The target was a nucleotidyltransferase family protein from Actinomycetota: MRFDPYQILRILAKHEVDHIVVGGIGGVLHGSPMPTDDLDIVPALQKTNLDHLANALNEINARLQLADEPEGIKIDFSGKDLQRWIVDFRFLNLSTDFGRLDILHKPAGTSGYQDLAAQAEHLNLEDLEVRVAALEDIIRSKQAVGRERDLEQLPTLRLLLERKKTGIRPGQEVFFPWELSEIKGTVVEIRGAGPAAQAMVRVKVPGGGDEVLPLAVRHLRPVTR

The starting design was a 63-residue minibinder: SEERIKYYVNEAQGFTEEEYMEFFKNHSKKEIIDIIKYMADDPKYDDLNLEFVQAYIKYLAQQ

Here is the predicted structure of the unmutated complex.
């Protein structure tokens, strides 16, 4: 079974499931390079939304994972009280045709959907627009969980957060150090995150035309700080 | 390929200005950009990447 979070998210969108991506994939969507092997979501708990979720879960052949059932249990989610299950169990661990999916009520350190929704962002995964928990909230939740693997991610996530606060983003004018001074460019695109973040910058070459170059974000300084 | 890019990155670590200009003259823009991207991915190349890009902008300014 291969993990393909794009297919899960595409099917959730197809069924108009109102949800917020959290956890490791949430970090990846903010630009984290850290690998992850499951998708974590927090759904809105209204009945109509959970009916949509049930239809999506049936389409991806979601199986409820239990300790004594290695293949999981195939169920028809349309016939179940998902609100009660998500609230009572706090989470549902599922295996699907596209890998593992965890549905959470209240990620650690949060008070659930409404808390996360307040700062959630719309980010792109290929051609999908995905609603993702704010990086601050992902950091808050990983810190509250406190497991070694979660704490190991925090330095990278905090660096990403600091980069977002400095304002290096598409359309931003930036300075790049050159010839004991600086030259100007305009950010076209940002790729990656953390120490390896790159910007495609349209640089005005002295005495020449514009050139688009891949510059390390750590070498850039925003204009008008 | 990545192997070829690694070779060029190792060669560049001692380049004088004249060696940079000769290198840029003899390699395609695509190759040069691929080298820059490779170094930008890893902070251990931070100083080399900065120097390489600065030299490339100087080369472009002289065209």
């Amino acid at each position: 079974m291969r993990f393909d979070p794009y297919q899960i998210l595409r099917i959730l969108a197809k069924h108009e499931v109102d949800h917020i991506v959290v956890g490791g994939i949430g970090g990846v969507l903010h630009g984290s390079p850290m690998p992850t092997d499951d998708l974590d979501i927090v759904p809105a708990l209204q009945k109509t939304n959970l009916d949509h979720l049930a239809n999506a879960l049936n389409e991806i052949n979601a199986r409820l994972q239990l300790a004594d059932e290695p293949e999981g249990i195939k169920i028809d989610f349309s016939g179940k009280d998902l609100q009660r299950w998500i609230v009572d169990f706090r989470f549902l661990n599922l295996s699907t045709d596209f890998g593992r999916l965890d549905i959470l009520h209240k990620p650690a350190g949060t008070s659930g959907y409404q808390d996360l929704a307040a700062q959630a962002e719309h980010l792109n995964l290929e051609d999908l627009e995905v609603r993702v928990a704010a990086l601050e909230d992902i950091i808050r939740s990983k810190q509250a969980v406190g497991r070694e693997r979660d704490l190991e991610q925090l330095p990278t996530l905090r660096l990403l957060l600091e980069r977002k606060k400095t304002g290096i983003r598409p359309g931003q004018e930036v300075f790049f150090p050159w010839e004991l001074s600086e030259i100007k460019g305009t950010v076209v695109e940002i790729r990656g995150a953390g120490p390896a973040a790159q910007a495609m910058v349209r640089v005005k070459v002295p005495g020449g035309g514009d050139e688009v170059l891949p510059l390390a974000v750590r070498h850039l300084r925003p204009v008008t700080r | 390929s990545e192997e070829r890019i690694k070779y060029y990155v190792n060669e560049a670590q001692g380049f004088t200005e004249e060696e940079y200009m000769e290198f840029f003259k003899n390699h395609s823009k695509k190759e040069i950009i691929d080298i820059i991207k490779y170094m930008a991915d890893d902070p251990k190349y931070d100083d080399l990447n900065l120097e390489f890009v600065q030299a490339y902008i100087k080369y472009l300014a002289q065209q």

The site lay mostly on the target's strands, between Phe176 and His219; every residue numbered 63 or lower belongs to the binder. The binder's third helix ran past Gln198 and Pro214, while its fourth covered a hydrophobic patch formed by Phe176, Trp178, Ile183, Leu213 and Leu215. All structures and binding outcomes were computed, not measured. Each candidate was made from, and compared with, the current lead, the best design up to that point.

## Candidate 1: position 37

The first mutation was lysine 37 to arginine. The lysine, in the third helix, touched the target's Pro214, made a backbone hydrogen bond with Gln198 and lay near the positive Arg191. The variant was predicted to be about as able to bind as the starting design, and was not kept. Arginine preserved both the contacts and the pairing of like charges.

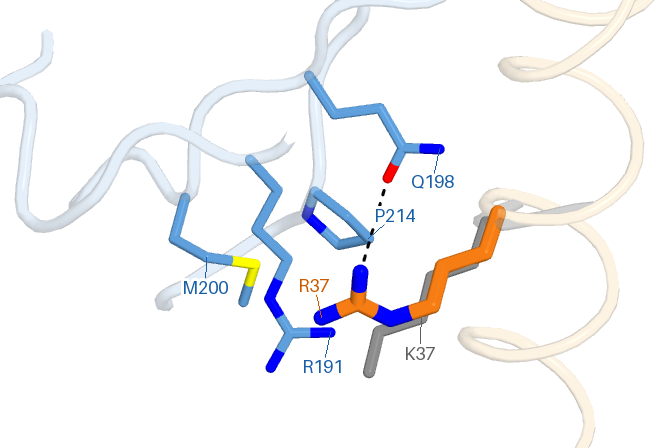
Lysine 37 (gray) to arginine (orange), with the target's Arg191, Gln198, Met200 and Pro214 in blue. Each close-up shows one of several predicted models, with close polar atoms joined by dashes; only those that persist from model to model count as bonds in the text.

## Candidate 2: position 50

Leucine 50, which rested against the target's Phe176 and His219 from the fourth helix, was changed to glutamine. Carrying this mutation, the binder was greatly impaired in predicted binding. No reliable model of the complex emerged, but a polar amide was probably a poor replacement for a hydrocarbon beside the phenylalanine ring.

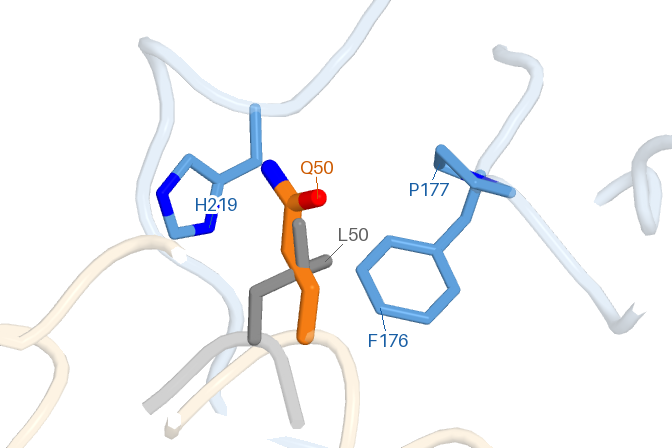
Leucine 50 to glutamine, with the target's Phe176, Pro177 and His219.

## Candidate 3: position 56

Tyrosine 56, lying against the target's Leu213, was mutated to isoleucine. The computed effect on binding, judged against the current lead, was a reduction. The new contacts were uncertain. Although hydrophobic, the shorter, branched isoleucine may not have covered Leu213 as the ring had.

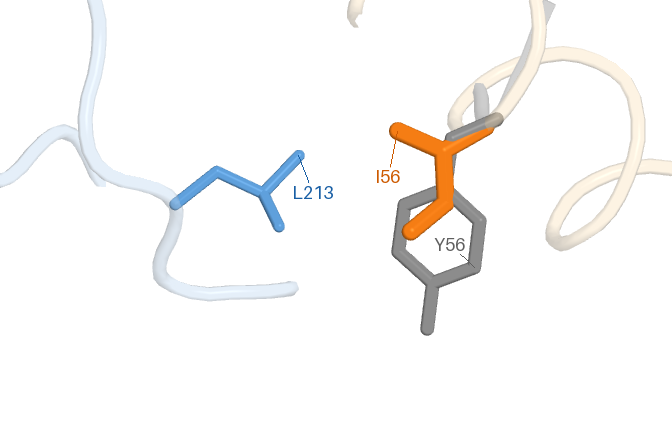
Tyrosine 56 to isoleucine, beside the target's Leu213.

## Candidate 4: position 61

Alanine 61, near the end of the fourth helix, only grazed the target's Val205 and Pro206. When it was changed to leucine, the complex was predicted to be much weaker, and the binder could not be placed with confidence. Light contact need not mean spare room, and leucine may have crowded the target's loop.

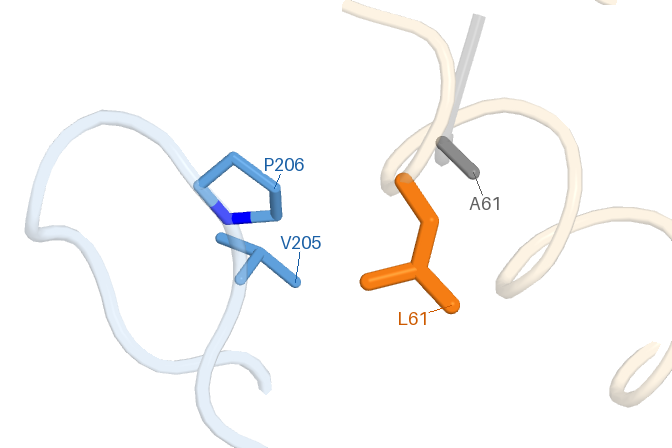
Alanine 61 to leucine, with the target's Val205 and Pro206.

## Candidate 5: position 54

Glutamine 54 touched the target's Phe176 and Trp178, hydrogen-bonded to the backbone of Pro177 and made a backbone hydrogen bond with Trp178. Leucine was tried in its place, and modelled binding dropped sharply. No dependable structure resulted. Leucine's branched, nonpolar end may have fitted badly between the rings and the polar backbone.

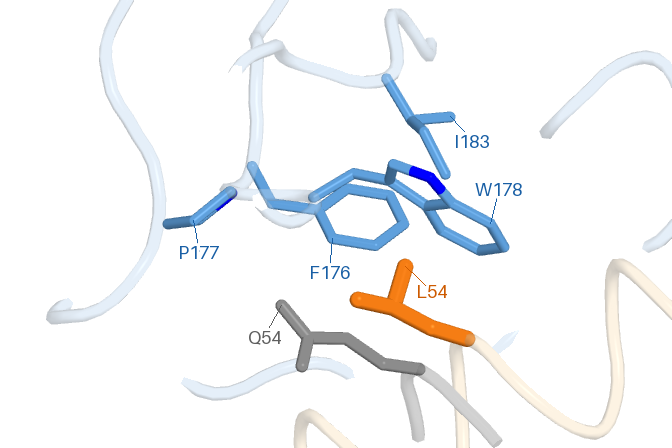
Glutamine 54 to leucine, with the target's Phe176, Pro177, Trp178 and Ile183.

## Candidate 6: position 57

Isoleucine 57, nestled among the target's Phe176, Trp178, Ile183 and Leu213, was mutated to tryptophan. The variant was expected to leave the binder far less able to bind. Its placement was unresolved, but the indole was probably too large for the space isoleucine had filled.

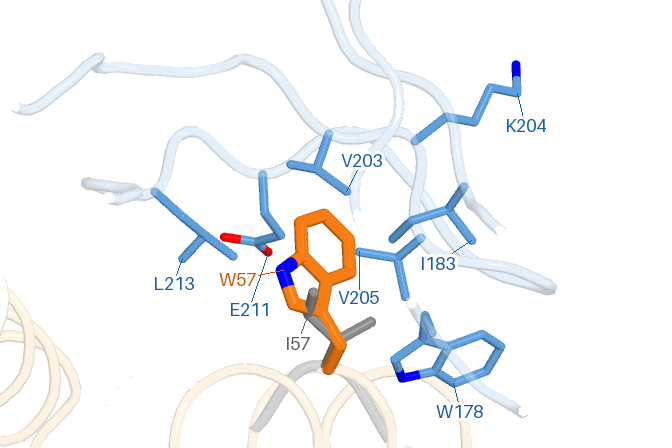
Isoleucine 57 to tryptophan, overlaid on the earlier design's pose, with target residues including Trp178, Ile183, Val205 and Leu213.

## Candidate 7: position 37

Lysine 37, in contact with the target's Gln198 and Pro214 and close to Arg191, was changed to serine. With serine, the binder was improved in predicted binding and became the current lead.

Serine kept both contacts and added a hydrogen bond to Gln198, while the binder's Ala40 gained contact with the target's Ala216. Since lysine and arginine had performed alike, the gain plausibly came from shedding a long, positive side chain near Arg191, from the new bond, or from both.

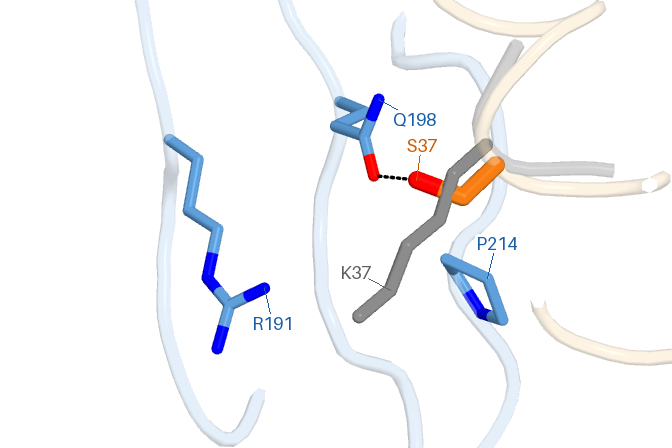
Lysine 37 to serine, with the target's Arg191, Gln198 and Pro214.

## Candidate 8: position 29

Lysine 29 of the third helix, which formed a salt bridge with the target's Glu211, was mutated to histidine. The predicted effect was a large reduction in binding, with no trustworthy bound arrangement. Histidine is shorter and mostly uncharged at neutral pH, so it probably could not sustain the bridge.

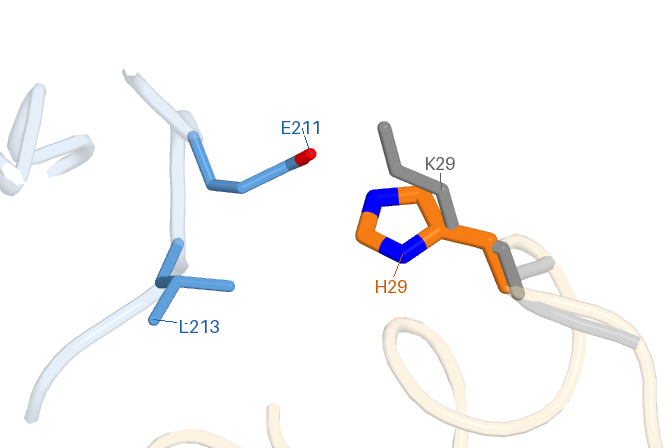
Lysine 29 to histidine, with the target's Glu211 and Leu213.

## Candidate 9: positions 60 and 61

This candidate combined leucine 60 to glutamine with alanine 61 to isoleucine. The leucine had leaned on the target's Val205 and Glu211, and the alanine had brushed Val205 and Pro206. When both mutations were introduced, the modelled complex was much weaker and its geometry uncertain. Lost hydrophobic contact at 60 or crowding at 61 could have been responsible, but the two could not be separated.

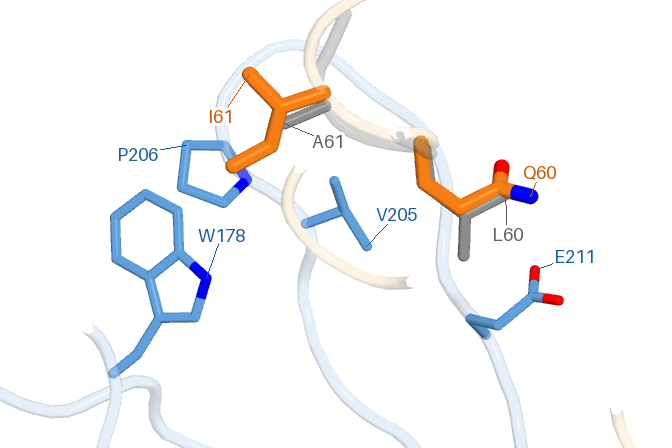
Leucine 60 to glutamine and alanine 61 to isoleucine, with the target's Trp178, Val205, Pro206 and Glu211.

## Candidate 10: position 61

Alanine 61 to glycine was tried next, removing the methyl group near the target's Val205 and Pro206. Binding rose, according to the model, and this candidate became the current lead.

Glycine lightly touched a longer stretch of the target, from Val205 through Gly208. The binder's Lys58 gained contact with Trp178, although Gln54 lost its backbone hydrogen bond to that residue. Together with the leucine result, this suggested that the helix end fitted best against the loop with minimal bulk.

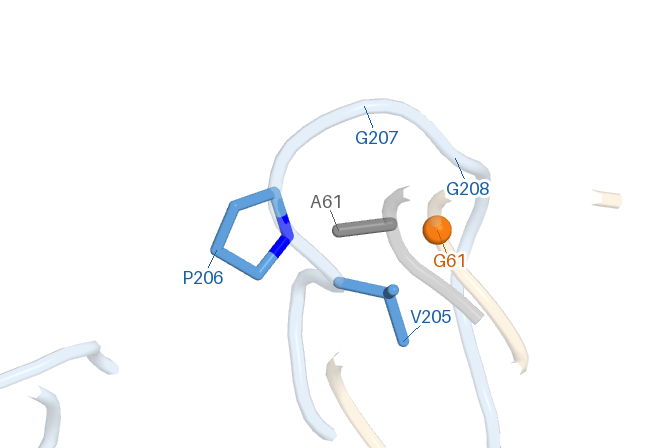
Alanine 61 to glycine, with the target's Val205, Pro206, Gly207 and Gly208.

## Candidate 11: position 57

Isoleucine 57, at the heart of the target's hydrophobic patch, was changed to aspartate. The variant was predicted to be far less able to bind, and no convincing complex was obtained. Burying a carboxylate among nonpolar groups is costly. With the tryptophan result, this implied that both size and hydrophobicity mattered here.

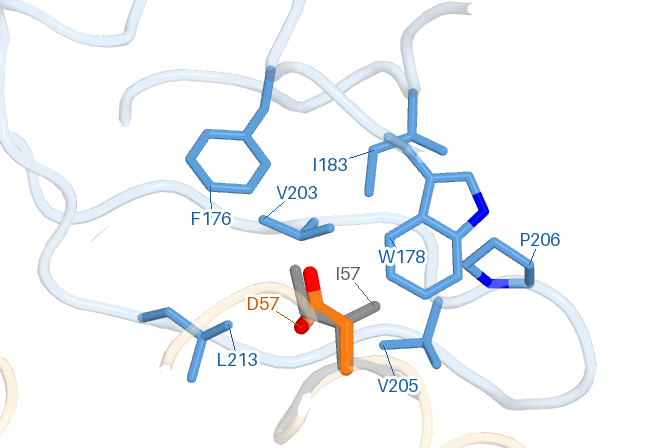
Isoleucine 57 to aspartate, overlaid on the earlier design's pose, with target residues including Phe176, Trp178, Ile183 and Leu213.

## Candidate 12: position 40

Alanine 40 of the third helix was mutated to phenylalanine. It had touched the target's Gln198 and Ala216 and made a backbone hydrogen bond with Arg218. Carrying phenylalanine, the binder was impaired in computed binding relative to the current lead.

The ring reached Pro214 and Leu215, but the bond with Arg218 disappeared, as did the backbone bond from Ser37 and the hydrogen bond from Asp41, both to Gln198. The extra packing apparently did not repay the disturbance to these polar contacts.

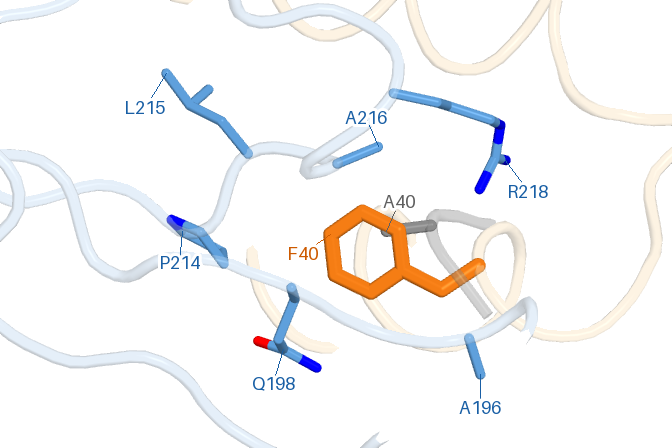
Alanine 40 to phenylalanine, with the target's Ala196, Gln198, Pro214, Leu215, Ala216 and Arg218.

## Candidate 13: positions 33 and 41

Isoleucine 33 to leucine was paired with aspartate 41 to alanine, both in the third helix. The isoleucine had rested on the target's Pro214, and the aspartate had hydrogen-bonded to Gln198. The predicted effect on binding was an improvement, and both mutations entered the current lead.

Leucine still met Pro214, whereas alanine gave up the hydrogen bond and merely skimmed Ala196 and Gln198. These contacts did not explain the gain, and neither mutation could be credited alone.

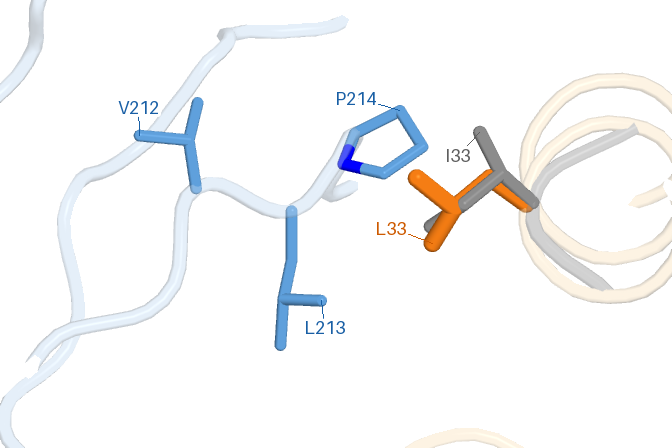
Isoleucine 33 to leucine, with the target's Val212, Leu213 and Pro214.

## Candidate 14: positions 50 and 54

Leucine 50 to tryptophan was combined with glutamine 54 to alanine. The leucine had contacted the target's Phe176, Pro177 and His219, and the glutamine Phe176, Trp178 and the Pro177 backbone. With the pair introduced, the complex was computed to be much weaker.

Tryptophan retained only Pro177, and alanine made just a backbone hydrogen bond with Trp178. Lost packing against Phe176 was a plausible cause, though both mutations contributed to that loss.

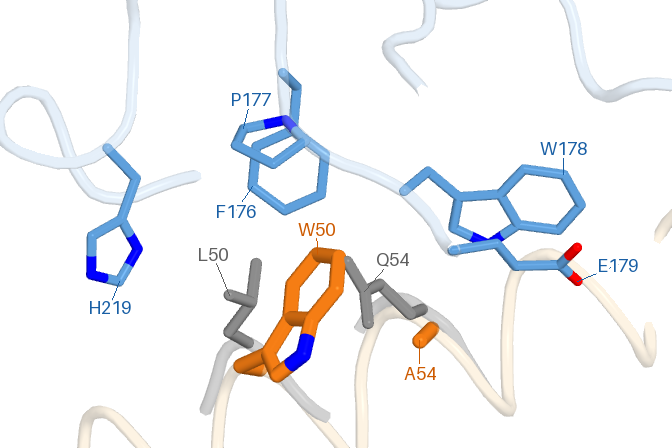
Leucine 50 to tryptophan and glutamine 54 to alanine, with the target's Phe176, Pro177, Trp178, Glu179 and His219.

## Candidate 15: position 33

Leucine 33, seated on the target's Pro214, was replaced with tryptophan, and predicted binding dropped. The indole kept that contact and also reached Met200, so the contacts offered no clear explanation. Touching more of the target was not enough.

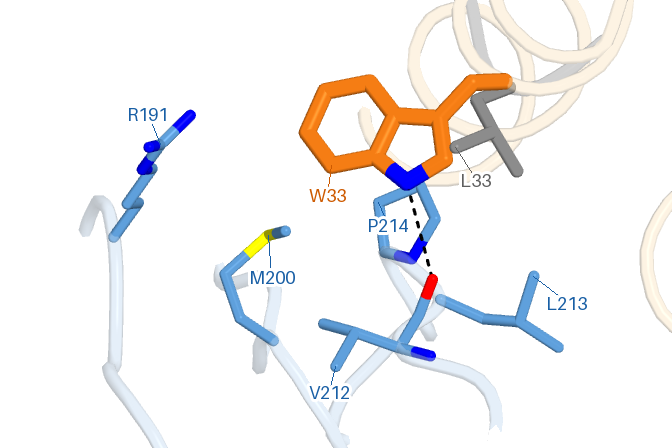
Leucine 33 to tryptophan, with the target's Arg191, Met200, Val212, Leu213 and Pro214.

## Candidate 16: position 46

Aspartate 46, early in the fourth helix, was changed to leucine. It had formed a salt bridge with the target's Arg218 and a backbone hydrogen bond with His219. The variant was expected to bind about as well as the current lead, and was not kept. Leucine preserved the backbone bond and lay against both residues, perhaps offsetting the lost salt bridge.

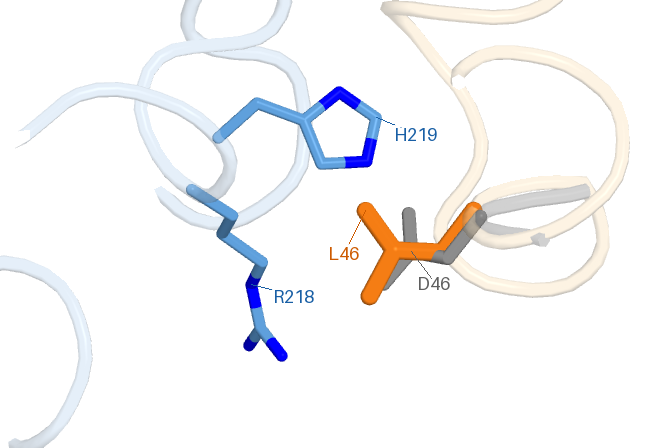
Aspartate 46 to leucine, with the target's Arg218 and His219.

## Candidate 17: position 54

Glutamine 54, still touching the target's Phe176 and Trp178 and bonded to the Pro177 backbone, was mutated to glycine. Carrying glycine, the binder was improved in predicted binding and became the current lead.

The side-chain contacts vanished, but the backbone hydrogen bond with Trp178 returned. The binder's Asp42 gained a backbone bond with Arg218, and Asp46 exchanged its backbone bond with His219 for packing and another hydrogen bond. Asn49 lost contact with His219, and Leu50 with Pro177. Removing the side chain may have let the helix settle differently, as leucine could not. Alanine had been tested only alongside tryptophan 50, so its own effect remained unknown.

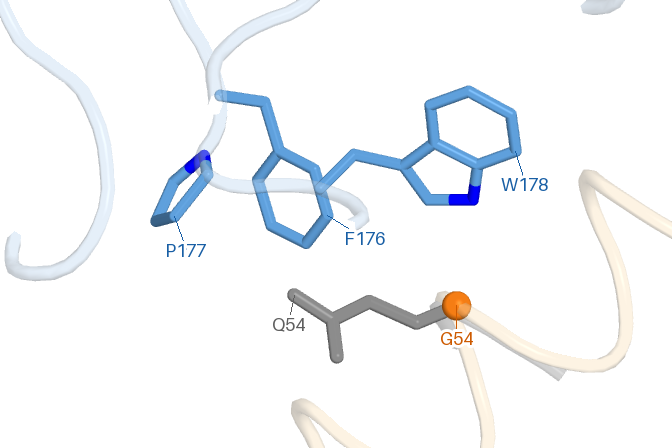
Glutamine 54 to glycine, with the target's Phe176, Pro177 and Trp178.

## The resulting design

The best design overall was candidate 17: SEERIKYYVNEAQGFTEEEYMEFFKNHSKKEILDIISYMAADPKYDDLNLEFVGAYIKYLGQQ

It carried isoleucine 33 to leucine, lysine 37 to serine, aspartate 41 to alanine, glutamine 54 to glycine and alanine 61 to glycine. Its interface was modelled with confidence, and it was predicted to bind far better than the starting design.

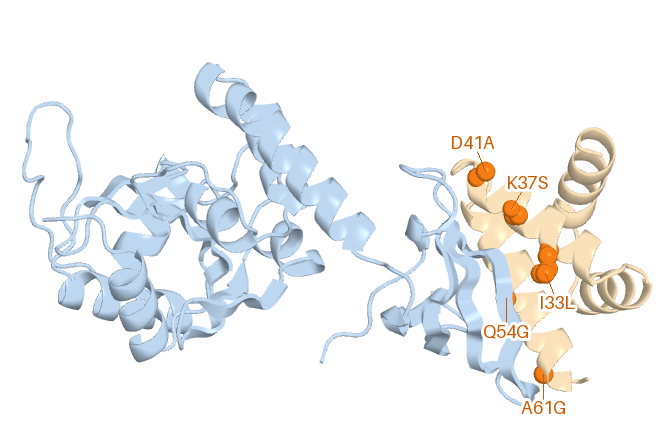
The final complex, with the target pale blue, the binder pale orange and side chains that differ from the start as orange spheres.

The predictions favored a fourth helix whose hydrophobic side chains matched the target in size: leucine at 50 against Phe176 and His219, tyrosine at 56 against Leu213, and isoleucine at 57 in the central patch. The binder's Val53 and Leu60 completed this face, though neither was tested alone. Glycine was preferred at 54 and 61, where the helix passed the target's Trp178 and the loop beginning at Pro206.

On the third helix, the predictions favored lysine at 29 opposite Glu211, a small hydrogen-bonding residue at 37 beside Gln198, and alanine at 40. Leucine at 33, on Pro214, and alanine at 41 were favored as a pair. Position 46, in the fourth helix, accepted either a salt bridge or nonpolar packing with Arg218. The changes to avoid, by these predictions, were polar side chains at 50 or 57, positive charge at 37 near Arg191, loss of charge at 29, leucine at 54, and extra bulk at 33, 40, 57 or 61.